User: The target is a CMP/dCMP-type deaminase domain-containing protein from Pirellulaceae, and the binder is a 64-residue minibinder. Here are the two starting sequences.
Target: MKVENAEWRMKFAIQAAEIGIALGQSPFGAAIFSENGDALAIVHNRVKSDIDPSGHAEVIAIRTACAKLGQTSLAGCELVSTCEPCPMCASAIVFSGIRSVVFGASVQDAKRAGFDQLQLPATLIFDECPEMFQLRGGILVNQCVQLFERNS
Starting binder: DEEEEEEALMYIAKMFHYYRKLRDEGGNGTDFEEIVKYFDESEREKVKKYFDAFLEFIKKVFEQ

Modelled complex:
Amino acid sequence: MKVENAEWRMKFAIQAAEIGIALGQSPFGAAIFSENGDALAIVHNRVKSDIDPSGHAEVIAIRTACAKLGQTSLAGCELVSTCEPCPMCASAIVFSGIRSVVFGASVQDAKRAGFDQLQLPATLIFDECPEMFQLRGGILVNQCVQLFERNS
Amino acid sequence: DEEEEEEALMYIAKMFHYYRKLRDEGGNGTDFEEIVKYFDESEREKVKKYFDAFLEFIKKVFEQ
Repeated sequence: MKVENAEWRMKFAIQAAEIGIALGQSPFGAAIFSENGDALAIVHNRVKSDIDPSGHAEVIAIRTACAKLGQTSLAGCELVSTCEPCPMCASAIVFSGIRSVVFGASVQDAKRAGFDQLQLPATLIFDECPEMFQLRGGILVNQCVQLFERNS
Repeated sequence: DEEEEEEALMYIAKMFHYYRKLRDEGGNGTDFEEIVKYFDESEREKVKKYFDAFLEFIKKVFEQ
């Protein structure tokens, strides 16, 4: 039985977000998988717990994966985020060398739920990169949007 | 314990990766000894600790 990688990878990002919600964090999760498919990071937003306004799930995931590999490049890896990366996170993704990105909820979904961040689509940043990005949105979108309803 | 929940997720994801490889190769991806071969010996106790949770993850996957 074949299972679509994006859906299973998103389930892990969603579970990370749920852990963060239980800890009082904003409802965002991210994961990074190596080129050969091994998990390098499965993390949640840590803005509140780390007292770090840049501590979005995607940034934490990049830091975690780089630390595990002992290098600054994540070329060949895939990043999965429960929500479309904001411009800060999209830029961090570009600098990390990641060129495969999957997300669930859009920036519009987050805005409707009261998470009024920068309302720029991730493509505005990724399209400035000379290398081609593989970008897929809407993966398990209903489950990703439900995370916003569970935010306490 | 929140650190334990995060650790469990990482091990379950790693075991799921090797489960898929074993299935593609005709092996038994739900057998502990087949899965644990992909990990360092130093990780054997943690793989053992989270193996039942991994099996529950697999079961839920096939029930959907």
What is this target, and where does the binder sit on it?

Reply: Deaminases of this family typically remove an amino group from cytosine-bearing nucleotides. The site combines helical residues, among them Trp8, Lys11, Phe12, Gln15, Ile19 and Leu23, with strand residues such as Leu40, Ala41 and Ile42, and a loop running from Asn36 to Ala39. It is largely greasy, with charge at its edges. The binder's helix 1 makes most of the contacts, and the end of helix 3 adds a few against the target's Trp8, Lys11 and Phe12. Structures and outcomes alike are computed here, never measured, so whether any of these designs really binds is unknown.

User: Does changing His17 to Lys, together with Phe62 to Leu, impair binding of this binder to the target?

Reply: No, it is predicted to improve binding, and the pair becomes the new baseline. His17, on helix 1, hydrogen-bonds to the backbone of the target's Asn36 and rests on Gly37. Lys17 keeps that hydrogen bond and adds a salt bridge with the target's Asp38, while the binder's Lys14 gives up its own salt bridge there. Opposite charges plausibly help, but position 62, on helix 3, changed too. It has no steady contact before or after, and the two mutations aren't separated.

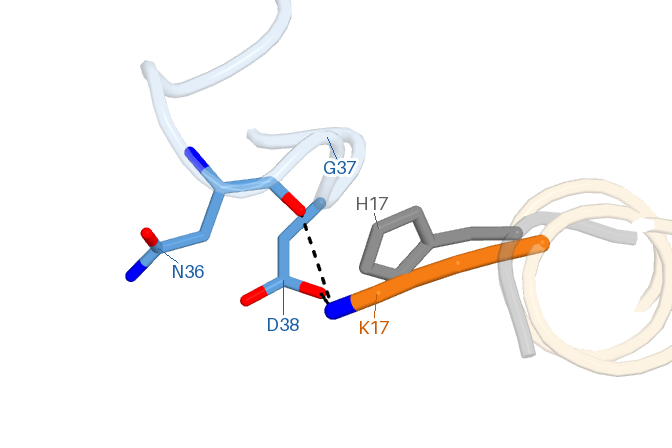
His17 to Lys near the target's Asn36, Gly37 and Asp38, with the old side chain gray, the new one orange and the target blue. Dashes in these pictures mark polar contacts in a single prediction; the text counts only contacts that most of the models share.

User: If Ile12 to Phe and Arg20 to Gln went into the baseline, would the complex be more or less stable?

Reply: More stable, by prediction, so both are carried forward. Both positions are on helix 1. Ile12 packs against the target's Phe12, and so does the new Phe. Arg20 hydrogen-bonds to the target's Asn5 and lies on Trp8, whereas Gln20 only grazes Trp8. On paper that is a contact lost, so the contacts don't explain the gain, and either mutation could be behind it.

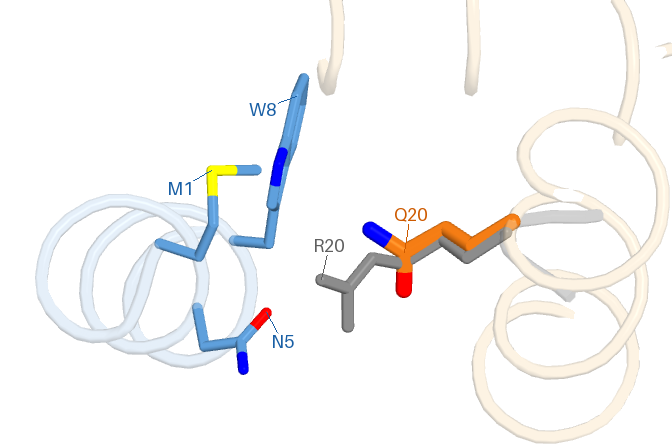
Arg20 to Gln near the target's Met1, Asn5 and Trp8.

User: Are Ala13 to Ile and Tyr18 to Gln, made together, expected to be affinity-enhancing or affinity-reducing?

Reply: Expected to be strongly reducing, so the baseline stays. Ala13 is a small helix 1 residue set against the target's Phe12, and Tyr18 makes only marginal contact with Asp38. The variant has no trustworthy modelled pose, so its new contacts can't be read. My inference is that Ile is too bulky where Ala fits closely, though this round can't clear Gln18 of blame.

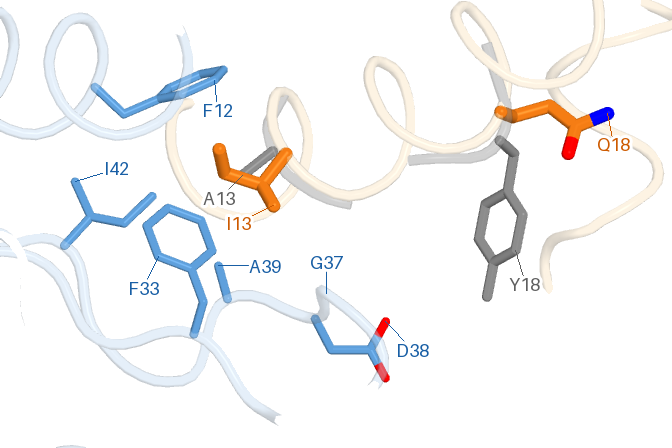
Ala13 to Ile and Tyr18 to Gln, with the target's Phe12, Phe33, Gly37, Asp38, Ala39 and Ile42.

User: Would you kindly tell me whether the Leu9 to Thr variant is a gain or a loss for binding, in your view?

Reply: Seemingly a large loss, as predicted, and the baseline is unchanged. Leu9, on helix 1, packs against the target's Gln15, Ala16, Ile19 and Ile42. Thr9 gains a hydrogen bond to Gln15 but no longer reaches Ala16 or Ile19, and the binder's Phe12 also loses its packing on the target's Phe12. This mutation stands alone, so the loss belongs to it. A shorter, more polar side chain probably covers this greasy patch poorly.

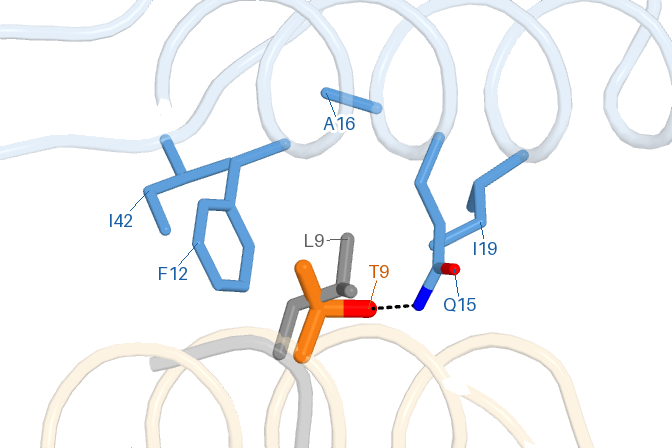
Leu9 to Thr near the target's Phe12, Gln15, Ala16, Ile19 and Ile42.

User: Up, down, or flat: binding after Glu2 to Gln and Leu9 to Ser?

Reply: Down, and by a lot, according to the prediction; neither is kept. Glu2 sits near the start of helix 1 and packs on the target's Leu23, while Leu9 fills the patch just described. The model finds no reliable placement for the variant, so there are no new contacts to compare. Ser is small and polar, which probably suits that patch badly, but Gln2 changed at the same time.

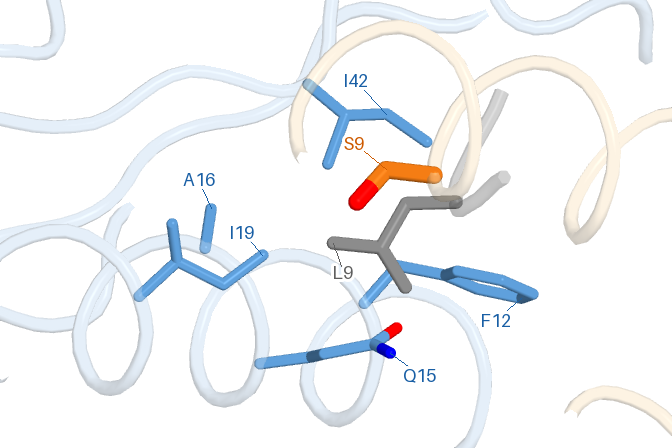
Leu9 to Ser near the target's Phe12, Gln15, Ala16, Ile19 and Ile42.

User: Would you keep the variant with Leu9 to Ser alone, or drop it?

Reply: Drop it; binding is predicted to suffer badly. Here Glu2 is untouched, so Ser9 is enough by itself to cause a large predicted loss. Again the pose can't be trusted, which leaves Ser9's contacts unknown. What goes missing is Leu9's greasy bulk against Ala16, Ile19 and Ile42 of the target, the likeliest reason for the drop. The effect of Gln2 remains unsettled.

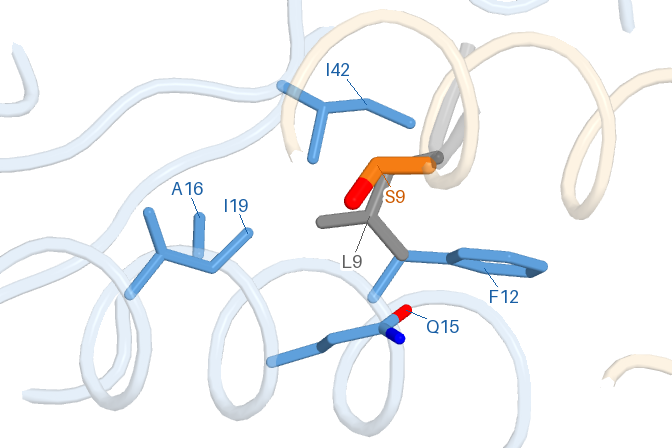
Leu9 to Ser, made alone, near the target's Phe12, Gln15, Ala16, Ile19 and Ile42.

User: Does the pair Phe12 to Met and Leu62 to Glu impair binding to the target?

Reply: No; predicted binding is left about where it was, and the baseline stands. Met12 still packs on the target's Phe12, as an unbranched greasy side chain can. In the baseline, Leu62 touches the target's Lys11 and Phe12 and its backbone hydrogen-bonds to Lys11; Glu62 has no steady contact. Nearby, Phe57 and Val61 of the binder pick up packing on Lys11, which may compensate.

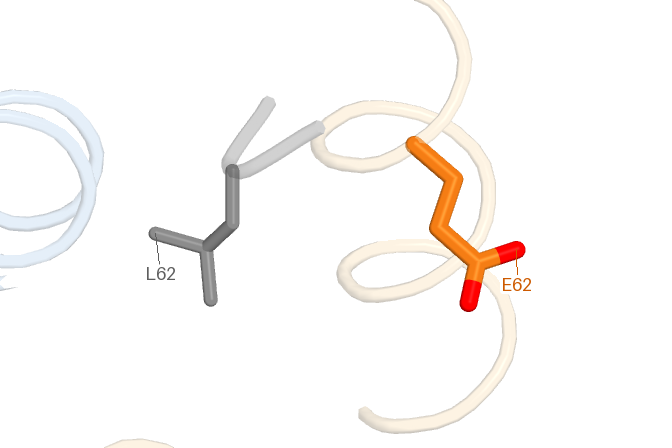
Leu62 to Glu, with the old binder laid onto the new pose and no target residue close enough to draw.

User: If Glu2 to Val and Tyr18 to Lys went into the binder, would the complex be more or less stable?

Reply: About equally stable, the prediction says, so the baseline is retained. Val2 packs on the target's Leu23 just as Glu2 does. Tyr18 has only a faint contact with Asp38, and Lys18 has no steady one. With so little changing at the interface, a flat result is unsurprising. Leu23 seems to accept a greasy neighbor as readily as the carbon chain of a Glu.

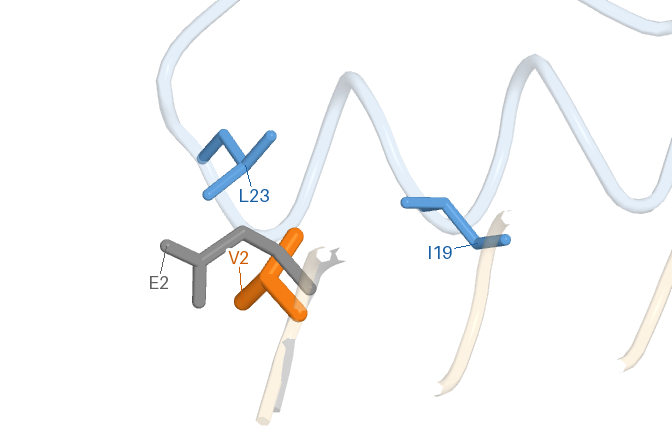
Glu2 to Val near the target's Ile19 and Leu23.

User: Is Leu9 to Tyr, paired with Glu63 to Asp, expected to be affinity-enhancing or affinity-reducing?

Reply: Expected to be strongly reducing, so the pair is set aside. Tyr9 packs on the target's Phe12, Gln15 and Ile19 and hydrogen-bonds to Gln15, but it loses Ala16 and Ile42. The binder's Glu6 also loses its hydrogen bond to His44. Position 63, near the binder's end, has no steady contact either way. Tyr is probably too large and too polar to replace Leu here, though the pair was never split.

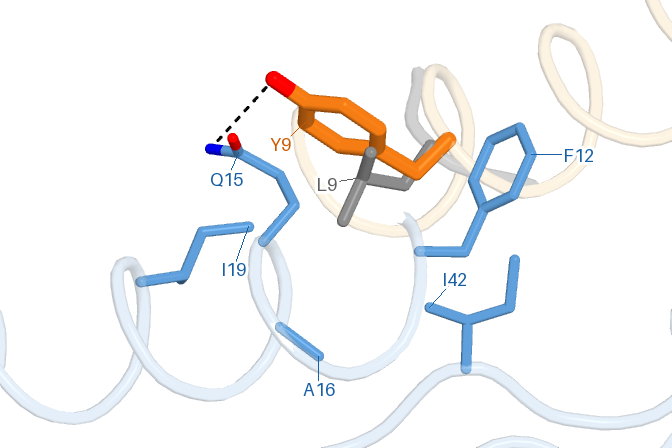
Leu9 to Tyr near the target's Phe12, Gln15, Ala16, Ile19 and Ile42.

User: Is the Phe12 to Leu variant a gain or a loss for binding, in your view?

Reply: Seemingly neither; the prediction is a wash, and Phe12 stays in the baseline. Leu12 still packs on the target's Phe12. Around it, the binder's Gln20 gains hydrogen bonds to Trp8 and to the backbone of Val3, yet the outcome doesn't move. Since this mutation is alone, it suggests that the spot needs a greasy side chain but not necessarily an aromatic one.

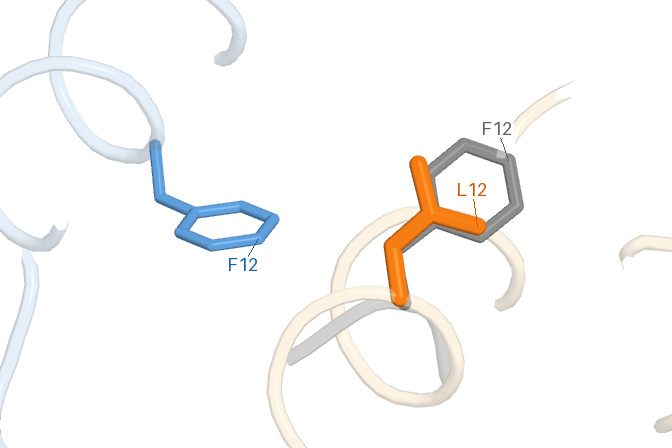
Phe12 to Leu near the target's Phe12.

User: Up, down, or flat: binding after Phe16 to Trp?

Reply: Up, in the prediction, and Trp16 joins the baseline. Position 16 is on helix 1, where Phe16 packs on the target's Trp8 and Phe12. Trp16 touches the same two residues, so the list of contacts doesn't explain the gain. A larger aromatic surface against aromatic neighbors is a reasonable guess, no more. The credit does belong to this mutation, because nothing else changed.

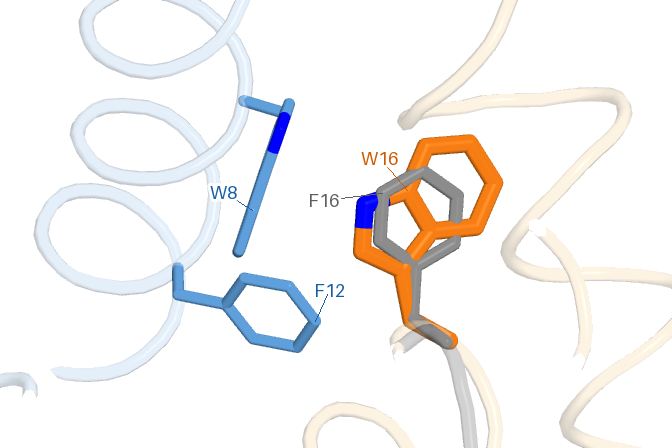
Phe16 to Trp near the target's Trp8 and Phe12.

User: Would you keep the variant with Arg23 to Glu and Asn28 to Asp, or drop it?

Reply: Drop it; binding is predicted to be worse, though not drastically. Arg23 is near the end of helix 1 and Asn28 is in the loop after it. Neither has a steady contact with the target, before or after. Contacts shift elsewhere: Val61 loses its backbone hydrogen bond to the target's Lys11, while Phe57 gains packing on that residue. None of this clearly explains the drop. Both mutations make the binder more negative, but whether that matters is open.

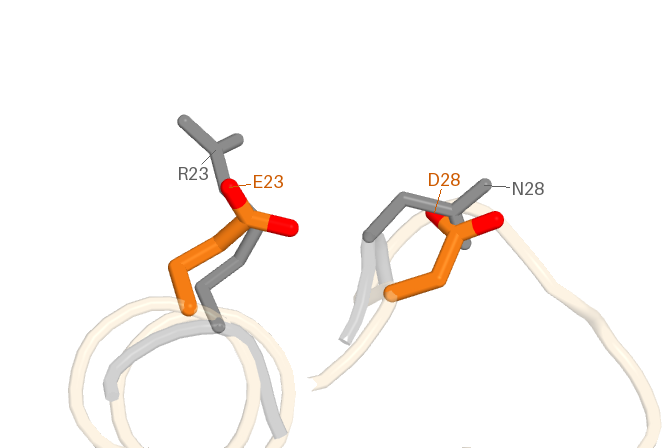
Arg23 to Glu and Asn28 to Asp, with no target residue close enough to draw.

User: Does Lys17 to Tyr, along with Leu62 to Val, impair binding?

Reply: Yes, binding is predicted to be heavily impaired, and the baseline keeps Lys17 and Leu62. Lys17 hydrogen-bonds to the backbone of the target's Asn36 and forms a salt bridge with Asp38. Tyr17 has neither and only packs on Gly37. Val62 merely brushes Lys11, where Leu62 has a backbone hydrogen bond. Losing the positive charge beside Asp38 is a likely cause, but position 62 may share it.

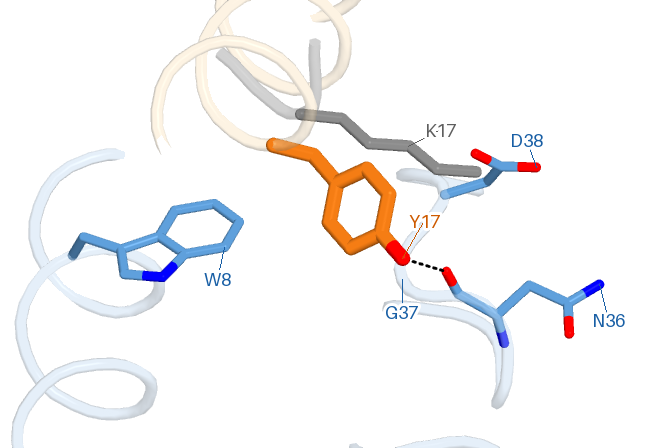
Lys17 to Tyr near the target's Trp8, Asn36, Gly37 and Asp38.

User: If Trp16 to Tyr and Phe51 to Trp went into the baseline, would the complex be more or less stable?

Reply: More stable, as predicted, so Tyr16 and Trp51 enter the baseline. Tyr16 still packs on the target's Trp8 but no longer on Phe12. Position 51, on helix 3, has no steady contact with the target as Phe or as Trp. The binder's Leu9 regains packing on Ile19, and Lys14 no longer sits close to the like-charged Lys68. The contacts don't settle which mutation helps.

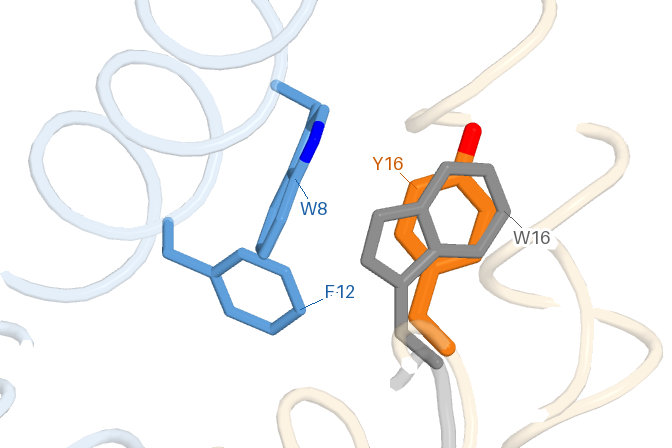
Trp16 to Tyr near the target's Trp8 and Phe12.

User: Are Glu2 to Lys and Lys17 to Gly, taken together, expected to be affinity-enhancing or affinity-reducing?

Reply: Expected to be strongly reducing, so neither is adopted. Lys2 still packs on the target's Leu23. Gly17 has no side chain to offer, and both the hydrogen bond to the backbone of Asn36 and the salt bridge with Asp38 disappear. That loss is the likelier cause, although the charge reversal at position 2 can't be excluded.

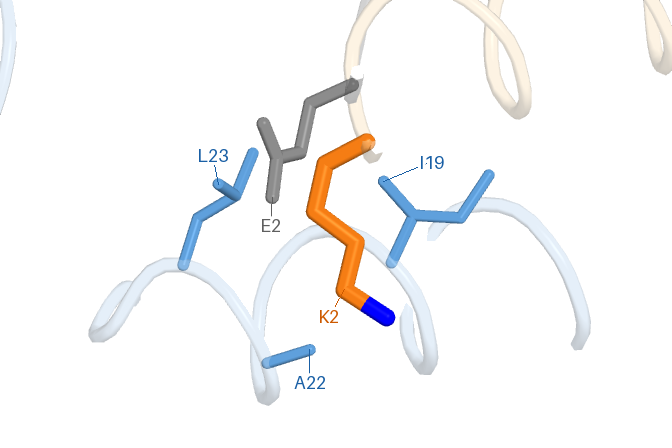
Glu2 to Lys near the target's Ile19, Ala22 and Leu23.

User: Would you call the variant with Ala13 to Val and Tyr16 to Glu a gain or a loss for binding?

Reply: Seemingly a large loss, going by the prediction, and the baseline holds. Ala13 packs on the target's Phe12 and Tyr16 on Trp8. The modelled pose is too uncertain to show what Val13 and Glu16 do instead. A charged Glu is probably a poor partner for aromatic Trp8, but extra bulk at position 13 could be just as much to blame.

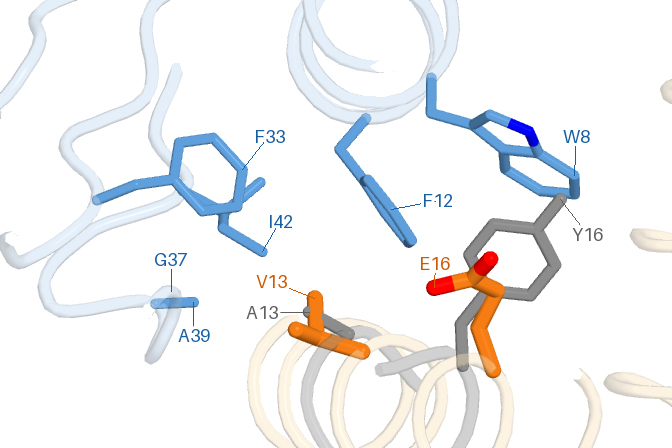
Ala13 to Val and Tyr16 to Glu, with the target's Trp8, Phe12, Phe33, Gly37, Ala39 and Ile42.

User: Up, down, or flat: binding after Tyr16 to Trp and Glu43 to Lys?

Reply: Flat, the prediction says, so Tyr16 and Glu43 remain. Trp16 packs on the target's Trp8 and recovers Phe12, while the binder's Leu9 loses its own contact with Phe12. Position 43, on helix 3, has no steady contact with either residue. Tyr and Trp are both large aromatics, which may be why they look interchangeable here.

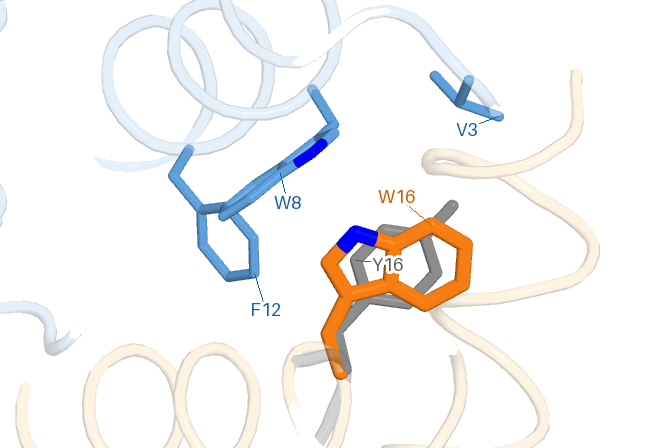
Tyr16 to Trp near the target's Val3, Trp8 and Phe12.

User: Would you keep the variant with Tyr16 to Trp and Ile58 to Val, or drop it?

Reply: Drop it; binding is predicted to suffer badly. Trp16 again packs on the target's Trp8 and Phe12. Position 58, on helix 3, has no steady contact as Ile or Val, yet its neighbors Val61 and Leu62 both lose their backbone hydrogen bonds to Lys11. Trp16 was tolerated alongside Lys43, so suspicion falls on Val58, but it was never tried alone.

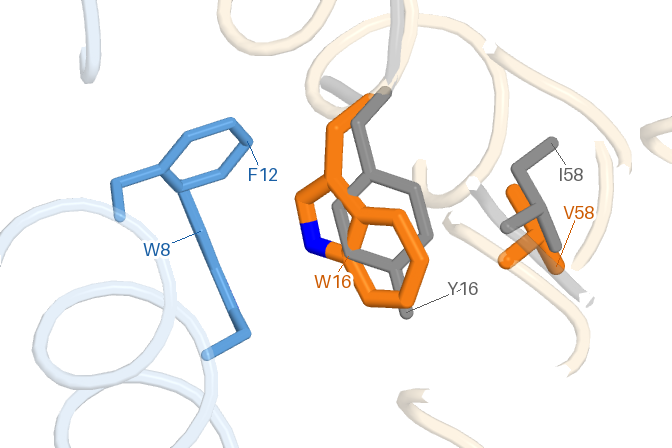
Tyr16 to Trp and Ile58 to Val, with the target's Trp8 and Phe12.

User: Which design is the overall best, then?

Reply: It is the baseline set when Tyr16 and Trp51 came in. It also carries Phe12, Lys17, Gln20 and Leu62, and is predicted to bind far better than the starting design.
Final binder: DEEEEEEALMYFAKMYKYYQKLRDEGGNGTDFEEIVKYFDESEREKVKKYWDAFLEFIKKVLEQ

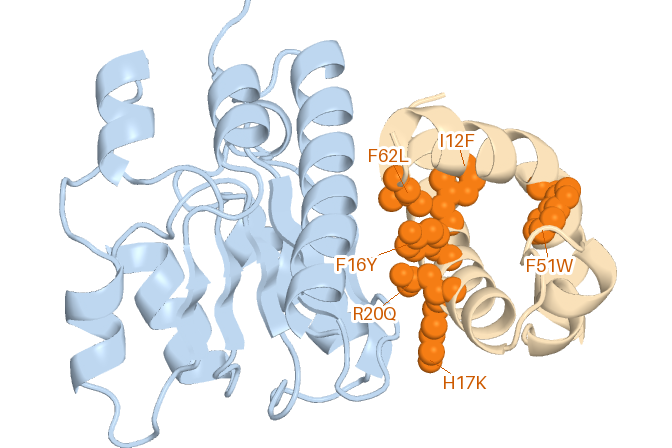
The whole final complex, with the target pale blue, the binder pale orange and the side chains that differ from the start as orange spheres.

User: So what does this target want from a binder?

Reply: The predictions favor a helix that lays a greasy face on the target's helical residues and a positive charge by its loop. Position 9 carries much of that face and wants Leu: Thr and Ser each fail alone, and Tyr fails in a pair. Position 12 needs a greasy side chain against the target's Phe12, and Phe, Leu and Met all serve. Position 13 seems to want something as small as Ala, since Ile and Val both appear in failing pairs.

Position 16 favors a large aromatic over the target's Trp8. Trp beats Phe on its own, Tyr does as well in combination, and a charged Glu is best avoided. Position 17 favors Lys, which reaches the backbone of Asn36 and pairs with Asp38; Tyr and Gly lose both contacts, though always with a second mutation present. Position 2 looks more forgiving, as Val matches Glu against Leu23.

Met10 packs along the strand from Ala39 to Ile42, and Glu6 bonds with His44 and Arg46, but neither was varied, so their importance is untested. Finally, lack of contact doesn't make a position free to change: the mutations at 23 and 28, and possibly the one at 58, are predicted to cost binding without touching the target.